Engineering an antibody Fv against a putative L-fuculose phosphate aldolase

The target is a putative L-fuculose phosphate aldolase from Streptomyces. The site consists mostly of loops, with a few helical residues, and places acidic side chains beside nonpolar patches of proline, leucine and aromatic rings.

Target sequence: MSGPRPSKEFPLHTAFYQRDAEARAVVHLHSRQATGASCLEPWSDKSALPPLTPYFVMRVGQTPLLPYAPPGDREQAERMRALPFPFRAALLQNHGPVVTGTSVRAAVETVVELEETAALLLALGSSAARLLTAEEARELARRYESPWGD

Starting Fv: VH: QVQLVQSGAEVKKPGASVKVSCKASGYTFFNNRMNWVRQAPGQGLEWMGWIFPLFRMENYAQKVQGRVTMTADTSTSTAYMDLRSLRSDDTAVYYCARKTQIYDGGKRYSDFVWGQGTTVTVSS VL: DIVMTQTPLSLSVTPGQPASISCKSSQSYPSPWLPRRFYWYLQKPGQPPQLLIYEASKRASGVPDRFSGSGSGTDFTLKISRVEAEDVGIYYCMQLRDFRLTFGQGTKVEIK

Structure prediction before any mutation:
Amino acid sequence: MSGPRPSKEFPLHTAFYQRDAEARAVVHLHSRQATGASCLEPWSDKSALPPLTPYFVMRVGQTPLLPYAPPGDREQAERMRALPFPFRAALLQNHGPVVTGTSVRAAVETVVELEETAALLLALGSSAARLLTAEEARELARRYESPWGD
Amino acid sequence: QVQLVQSGAEVKKPGASVKVSCKASGYTFFNNRMNWVRQAPGQGLEWMGWIFPLFRMENYAQKVQGRVTMTADTSTSTAYMDLRSLRSDDTAVYYCARKTQIYDGGKRYSDFVWGQGTTVTVSS
Amino acid sequence: DIVMTQTPLSLSVTPGQPASISCKSSQSYPSPWLPRRFYWYLQKPGQPPQLLIYEASKRASGVPDRFSGSGSGTDFTLKISRVEAEDVGIYYCMQLRDFRLTFGQGTKVEIK
């Protein structure tokens, strides 16, 4: 993503820190595949991407899609801050991911897994694919303490 | 310019089936949900369900669960709604509808583009 | 399993007078998000519905400012400050949740 962090990115970073007292880093990248996925209708209200792999559920968790807004839009940041379910990553429609973590390293690892999941989804295209069931995803999330569900 | 063009009116007897088509143009059909909504004469709008071709998913309203099948043909950008075991209270105008983003007058919001409607009459 | 209840179901208004329509959602969990998923539509005879209000209180493009929406929690209101002849039709509230559309029963507005 970017060099200096002008005011246009600040509201999203602030919103993540306000949601999670243990957050120590926020990463926003224009990851090519995740950006591509952000251009599609989301899989559900809580996640743009489906539970395609265990690693997505475990390492990223549910990833809401925030409707398009110009960079730095305060309304978009407020919408993200106020989402009534847990997540550590979000997709900004037509822009890309924004991810939080307890360290820069953890946040980068999360955004890398998000990018891999998006790449796999886009590569499958119209091919039939089995998704993890709601129960399989919930069990993984509970075991690995990742955000999934309410 | 998104357009939804539906098949023509149908007259059916109780117990039969009806299949209404909705041909889409002006957007990427494959990665968008297509909704079906019906309206009986003098009654309100009733959502029936949607199909989402990208994930091969359907979601049906409880009232029609078990009697409705929604399908899509991505090669022709056409959605279908098949309602079986018709009853007289299935007489209605059936609409397809698709959510779209509006950017106009400095405003950003969602709205629906509607097909012209298909009248289905179920009578003995 | 959400039910949207409109009141009144019919409204007869003298031209130039105000009108008010209430819509209540049966949603059983906290609803700070409900206004963002809440809409008002007008359906004129022989036409599909047309959007008036999005996000509970914001007017769609081209909608006259005599229309206003308000509400929070599970209770929402549409007001028309001065009803005109072109406002005749059936008004619906609608909630869009998890991509499911739930409509109120409709409120028929007529001119006396």

Residues are numbered sequentially along each chain, not by an antibody scheme. Binder residues carry the label VH or VL, and unlabelled residues belong to the target. Every structure and outcome here reflects a computer model's assessment of the interface, and none is a laboratory measurement. Each design is made from, and compared with, the best so far, called the working design.

1. The mutation VL E55Y replaces a CDR-L2 glutamate that forms a salt bridge with R79 but lies near the similarly charged E75. It is predicted to be neutral and is not kept. The tyrosine hydrogen-bonds to R79, while nearby VL K58 loses both its salt bridge to E75 and its unfavorable approach to R79. Attractions and repulsions disappear together and may roughly cancel.

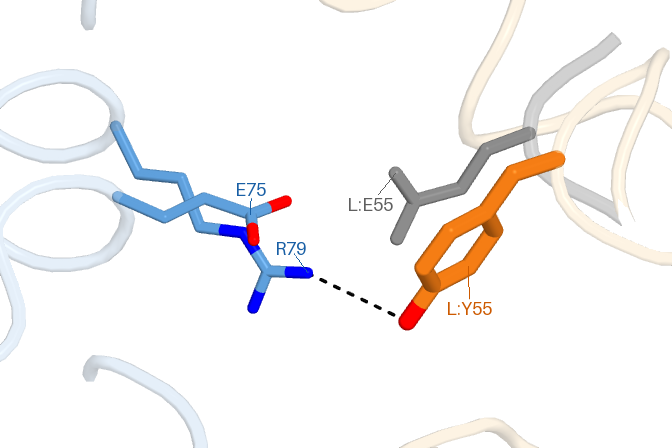
VL E55Y is shown with E75 and R79, the old side chain in gray, the new in orange and target residues in blue. The close-ups each come from a single predicted structure, whose polar contacts are dashed; the description keeps to bonds found in a majority of the models.

2. In CDR-H1, VH R33Y replaces an arginine that meets E41 through a salt bridge, packing and a main-chain hydrogen bond, and also bonds to the backbone of P42 and W43. This design is far inferior by the score and is discarded. The model cannot place it reliably on the target. Tyrosine probably cannot stand in for a positive group that donates several hydrogen bonds at once.

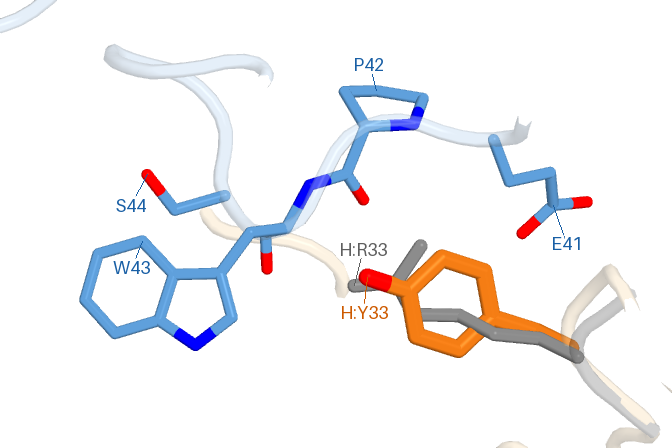
VH R33Y is overlaid on the earlier design's pose, beside E41, P42, W43 and S44.

3. Two CDR-H2 mutations come together, VH R56H and VH M57K. The arginine bonds to the S126 backbone and rests against A128, and the methionine lies against W43. The modelled interface improves greatly, making this the working design. The histidine stays against A128, while the lysine keeps the W43 packing and adds a hydrogen bond to its backbone. At E41, VH N31 gains a backbone bond as VH R33 gives up its main-chain bond and packing. Lysine may suit W43 by combining a nonpolar stem with a donor tip, but neither mutation can be credited alone.

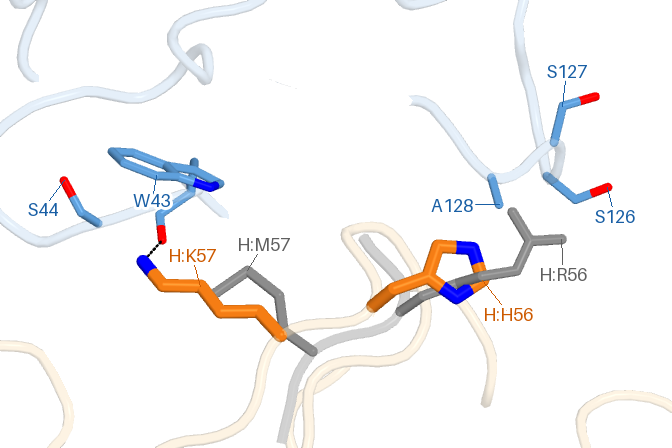
VH R56H and VH M57K appear with W43, S44, S126, S127 and A128.

4. VH F55L puts leucine in place of the CDR-H2 phenylalanine nestled among W43, P50 and L121. The mutation is predicted to weaken binding sharply, so phenylalanine stays. Leucine still touches W43 and P50 but no longer reaches L121, and the recently gained hydrogen bonds of VH N31 and VH K57 are lost. The smaller, branched side chain seems to fill this nonpolar pocket less well than a flat ring.

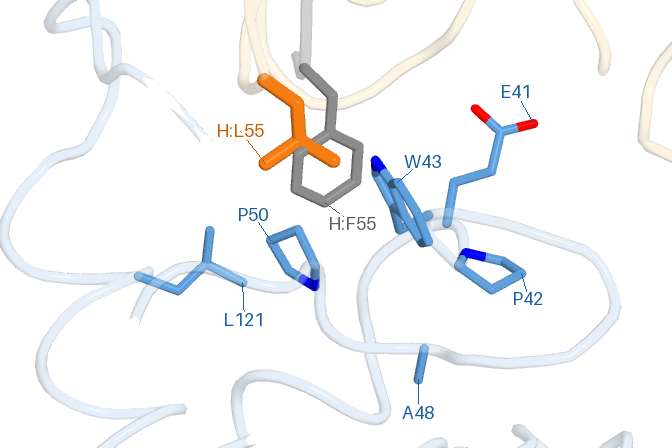
VH F55L is shown among E41, P42, W43, A48, P50 and L121.

5. VH R108S shortens a CDR-H3 arginine that, in the present working design, leans on Y68. The design is predicted to bind much worse and is set aside. Serine finds no consistent partner on the target, and other loops lose contacts, including VH N31's bond to the E41 backbone and VH K57's packing against W43. In this setting, the arginine's contact appears to be given up with nothing local to replace it.

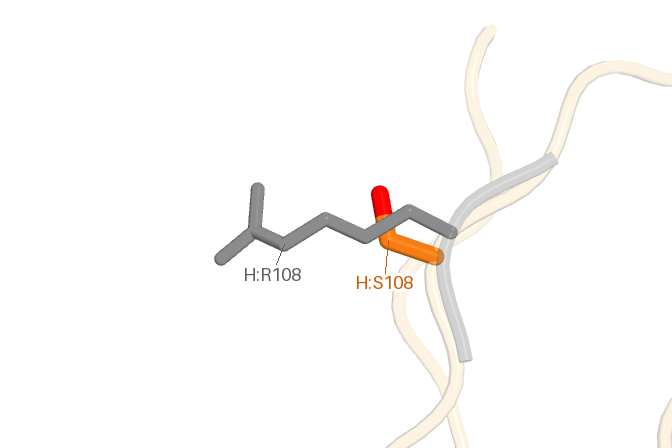
VH R108S is shown with the old binder overlaid on the new pose and no target residue near enough to draw.

6. In CDR-L3, VL F99N exchanges a ring lying against P42 and S44 for a small amide. The prediction is strongly deleterious, and the mutation is dropped. Asparagine hydrogen-bonds to D45, but the packing is gone, as is the bond from VL D98 to the D45 backbone. A polar contact, for which water competes, is probably poor compensation for covering a proline with an aromatic ring.

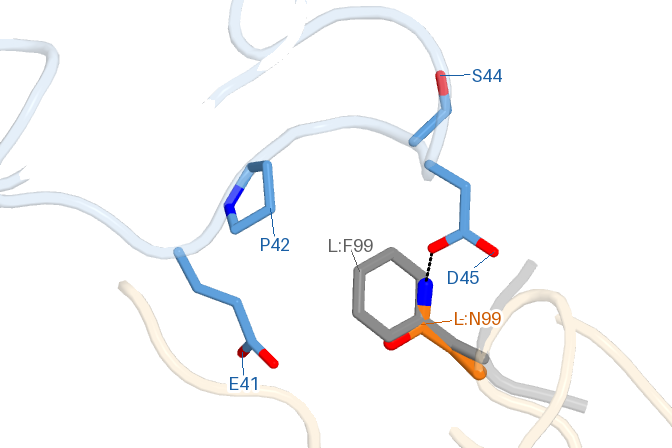
VL F99N appears beside E41, P42, S44 and D45.

7. VH H56Y places a larger ring where histidine touches A128. By the score it is far inferior, and histidine is retained. Tyrosine bonds to the backbone of S126 and A128 and packs against S127 and A128, while across the interface VL E55 loses its salt bridge to R79. The local contacts look favorable and do not explain the result.

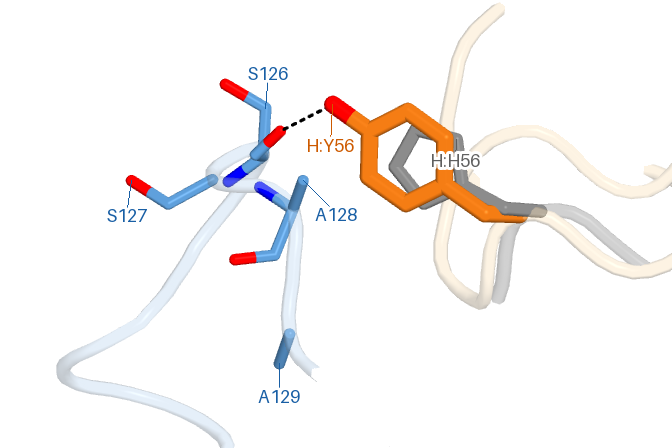
VH H56Y is shown against S126, S127, A128 and A129.

8. This design combines VH F55Y with VL D98T. The phenylalanine occupies the pocket of W43, P50 and L121, and the CDR-L3 aspartate packs against and hydrogen-bonds with D45 despite their shared charge. The modelled interface deteriorates severely, and neither mutation is kept. No dependable binding arrangement emerges. Burying a hydroxyl in the pocket or disturbing the bonds to D45 could be responsible, but the effects cannot be separated.

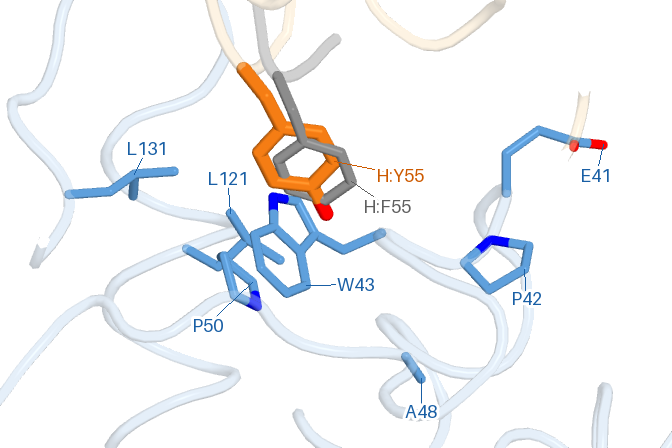
VH F55Y is shown among E41, P42, W43, A48, P50, L121 and L131.

9. VH N31I replaces a CDR-H1 asparagine that touches L40 and E41 and bonds to the E41 backbone. Binding is predicted to weaken, so the working design stands. Isoleucine keeps only the L40 contact. Its side chain cannot form hydrogen bonds, which suggests that engaging the E41 backbone matters more here than adding nonpolar surface.

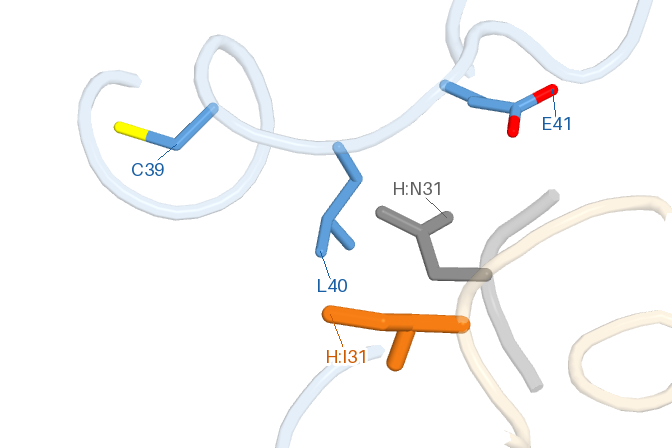
VH N31I appears with C39, L40 and E41.

10. VH F55D and VH R108K alter, respectively, the ring held by W43, P50 and L121 and the arginine resting on Y68. Together they are predicted to be highly deleterious, and both are rejected. The complex is too uncertain for contacts to be assigned. Stripping water from a carboxylate in a nonpolar pocket is a likely cost, although the lysine may also contribute.

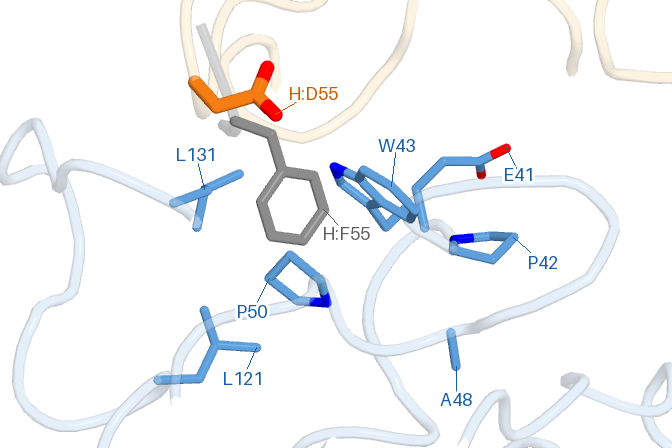
VH F55D is overlaid on the earlier design's pose, among E41, P42, W43, A48, P50, L121 and L131.

11. VH K57D reverses the charge of the lysine that lies along W43 and bonds to its backbone. This design is predicted to bind worse and is not pursued. Aspartate hydrogen-bonds to W43 without packing against it, and the Fv shifts, with VL W33 leaving P84 and meeting P67. A short acidic side chain may be poorly suited to a loop that already carries E41 and D45.

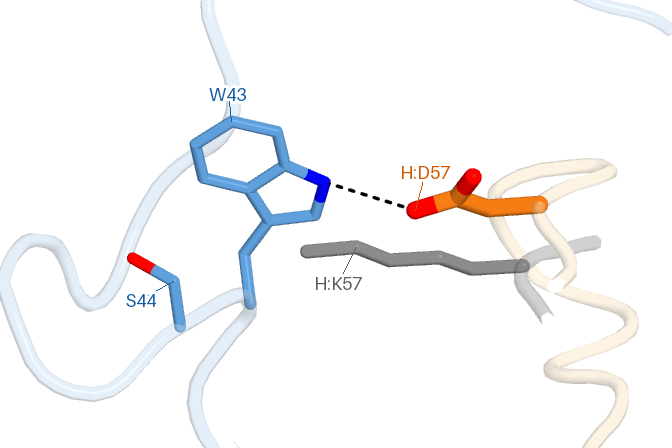
VH K57D is shown beside W43 and S44.

12. VH N31G removes the side chain that contacts L40 and E41 and bonds to the E41 backbone. The mutation is predicted to be beneficial and joins the working design. Glycine bonds to E41 directly, backbone to backbone. VH T28 and VH F30 now touch L40, and VH N32 touches E41, although VH F30 leaves S126 and VH K57 loses its W43 contacts. Glycine probably lets CDR-H1 settle closer to the target while preserving a bond to E41 that isoleucine lacks.

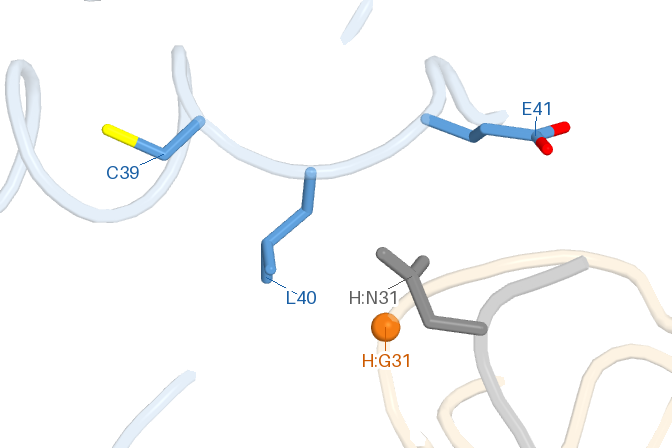
VH N31G appears with C39, L40 and E41.

13. VL F99N is now made in the new working design, where the phenylalanine covers P42, S44 and D45. It again proves far inferior by the score and is left out. Asparagine only grazes D45, and VH F30 loses its contact with L40. The same outcome in two backgrounds supports the inference that this surface needs the ring's broad packing.

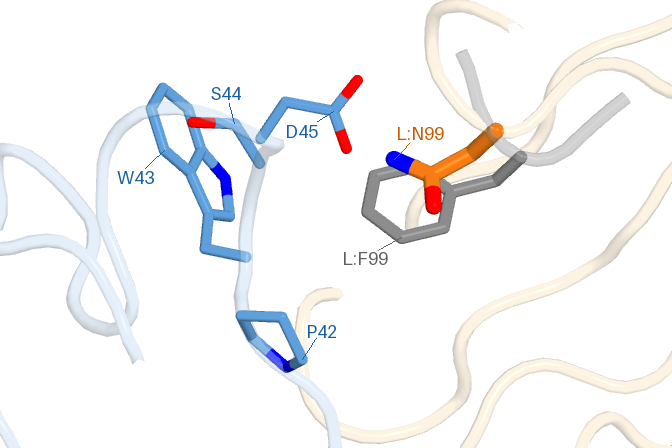
VL F99N is shown with P42, W43, S44 and D45.

14. VH F55W enlarges the ring that sits against W43, P50 and L121. Predicted binding is much weaker, and phenylalanine remains. Tryptophan touches the same residues, so the contacts alone do not account for the loss. Taken with the leucine result, this suggests a pocket that selects for size and shape as well as nonpolar character.

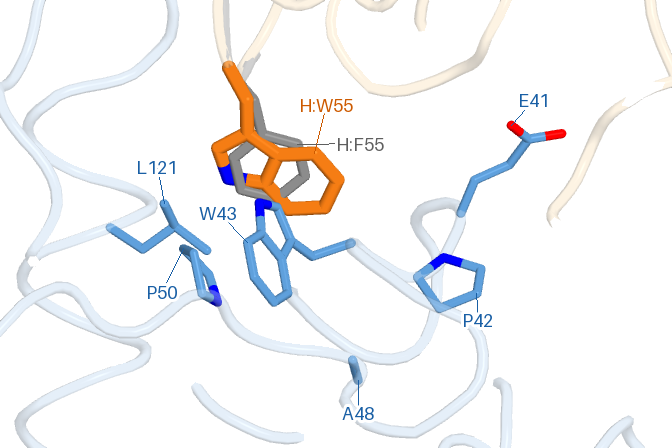
VH F55W is shown among E41, P42, W43, A48, P50 and L121.

15. VH R108S is made in the background containing VH G31, where the arginine packs against A69 and forms salt bridges with D73 and E75. The mutation is predicted to strengthen binding and is carried forward. Serine bonds to the Y68 backbone, and its own backbone bonds to R79. New packing appears between VH Q101 and Q93, VH Y103 and A69, and VL W33 and P84. The sequence differs from design 5 only at VH position 31, so the glycine may seat the Fv in a way that brings a short side chain within reach of the target.

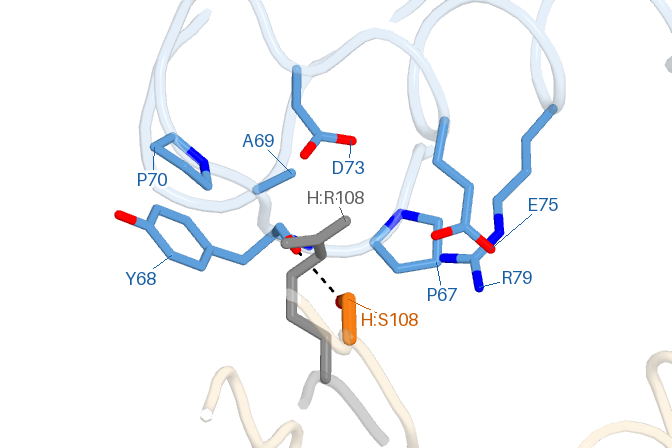
VH R108S appears with P67, Y68, A69, P70, D73, E75 and R79.

16. VH N32H and VL R37L change a CDR-H1 asparagine that touches E41 and a CDR-L1 arginine that forms a salt bridge with D45. The pair is predicted to be neutral, leaving the working design unchanged. Histidine packs against both L40 and E41, whereas leucine has no lasting contact with the target. A gain may offset a loss, or both mutations may matter little.

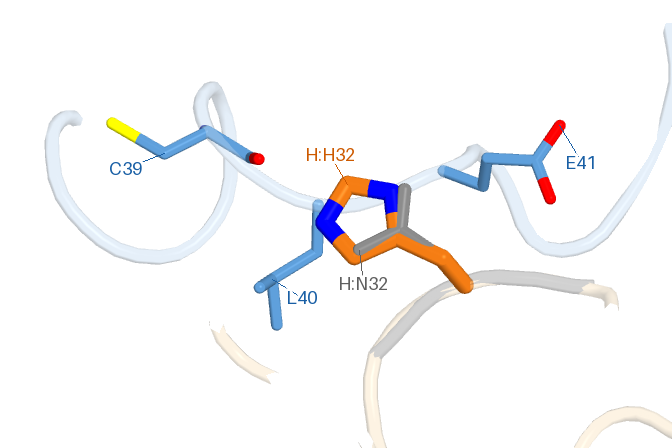
VH N32H is shown beside C39, L40 and E41.

The best overall is design 15, which carries VH N31G, VH R56H, VH M57K and VH R108S. It is far superior to the starting Fv by the score, and its interface is predicted with confidence.

Final Fv: VH: QVQLVQSGAEVKKPGASVKVSCKASGYTFFGNRMNWVRQAPGQGLEWMGWIFPLFHKENYAQKVQGRVTMTADTSTSTAYMDLRSLRSDDTAVYYCARKTQIYDGGKSYSDFVWGQGTTVTVSS VL: DIVMTQTPLSLSVTPGQPASISCKSSQSYPSPWLPRRFYWYLQKPGQPPQLLIYEASKRASGVPDRFSGSGSGTDFTLKISRVEAEDVGIYYCMQLRDFRLTFGQGTKVEIK

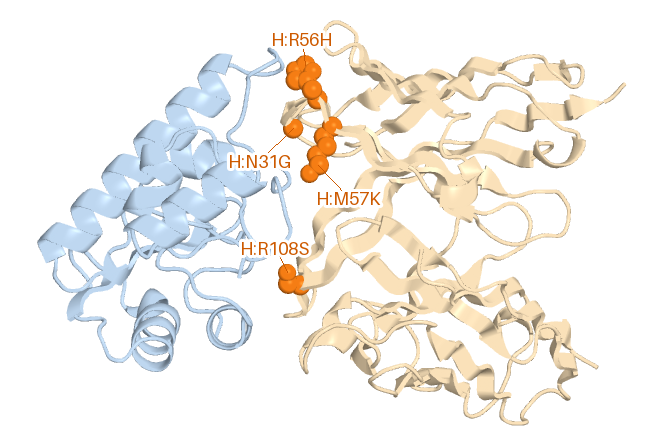
The final complex is shown with the target in pale blue, the binder in pale orange and side chains that differ from the start as orange spheres.

The predictions favor a binder built around the target loop from L40 to D45. Arginine at VH 33 pairs with E41 and bonds to the adjacent backbone, phenylalanine at VH 55 fits among W43, P50 and L121, and phenylalanine at VL 99 covers P42, S44 and D45. Glycine at VH 31 allows a direct backbone bond to E41. Histidine at VH 56, against S126 to A128, and lysine at VH 57 are favored as a pair. At VH 108, a small hydrogen-bonding serine suits the Y68 backbone, but only in the background with VH G31.

The predictions argue against tyrosine at VH 33 or VH 56, isoleucine at VH 31, aspartate at VH 57 and a small amide at VL 99. At VH 55, both smaller and larger nonpolar side chains are disfavored, as are the double mutants that put a hydroxyl or a charge there. Overall, they favor close shape matching and hydrogen bonds to the backbone at E41 and Y68, and added contacts alone do not ensure a better modelled interface.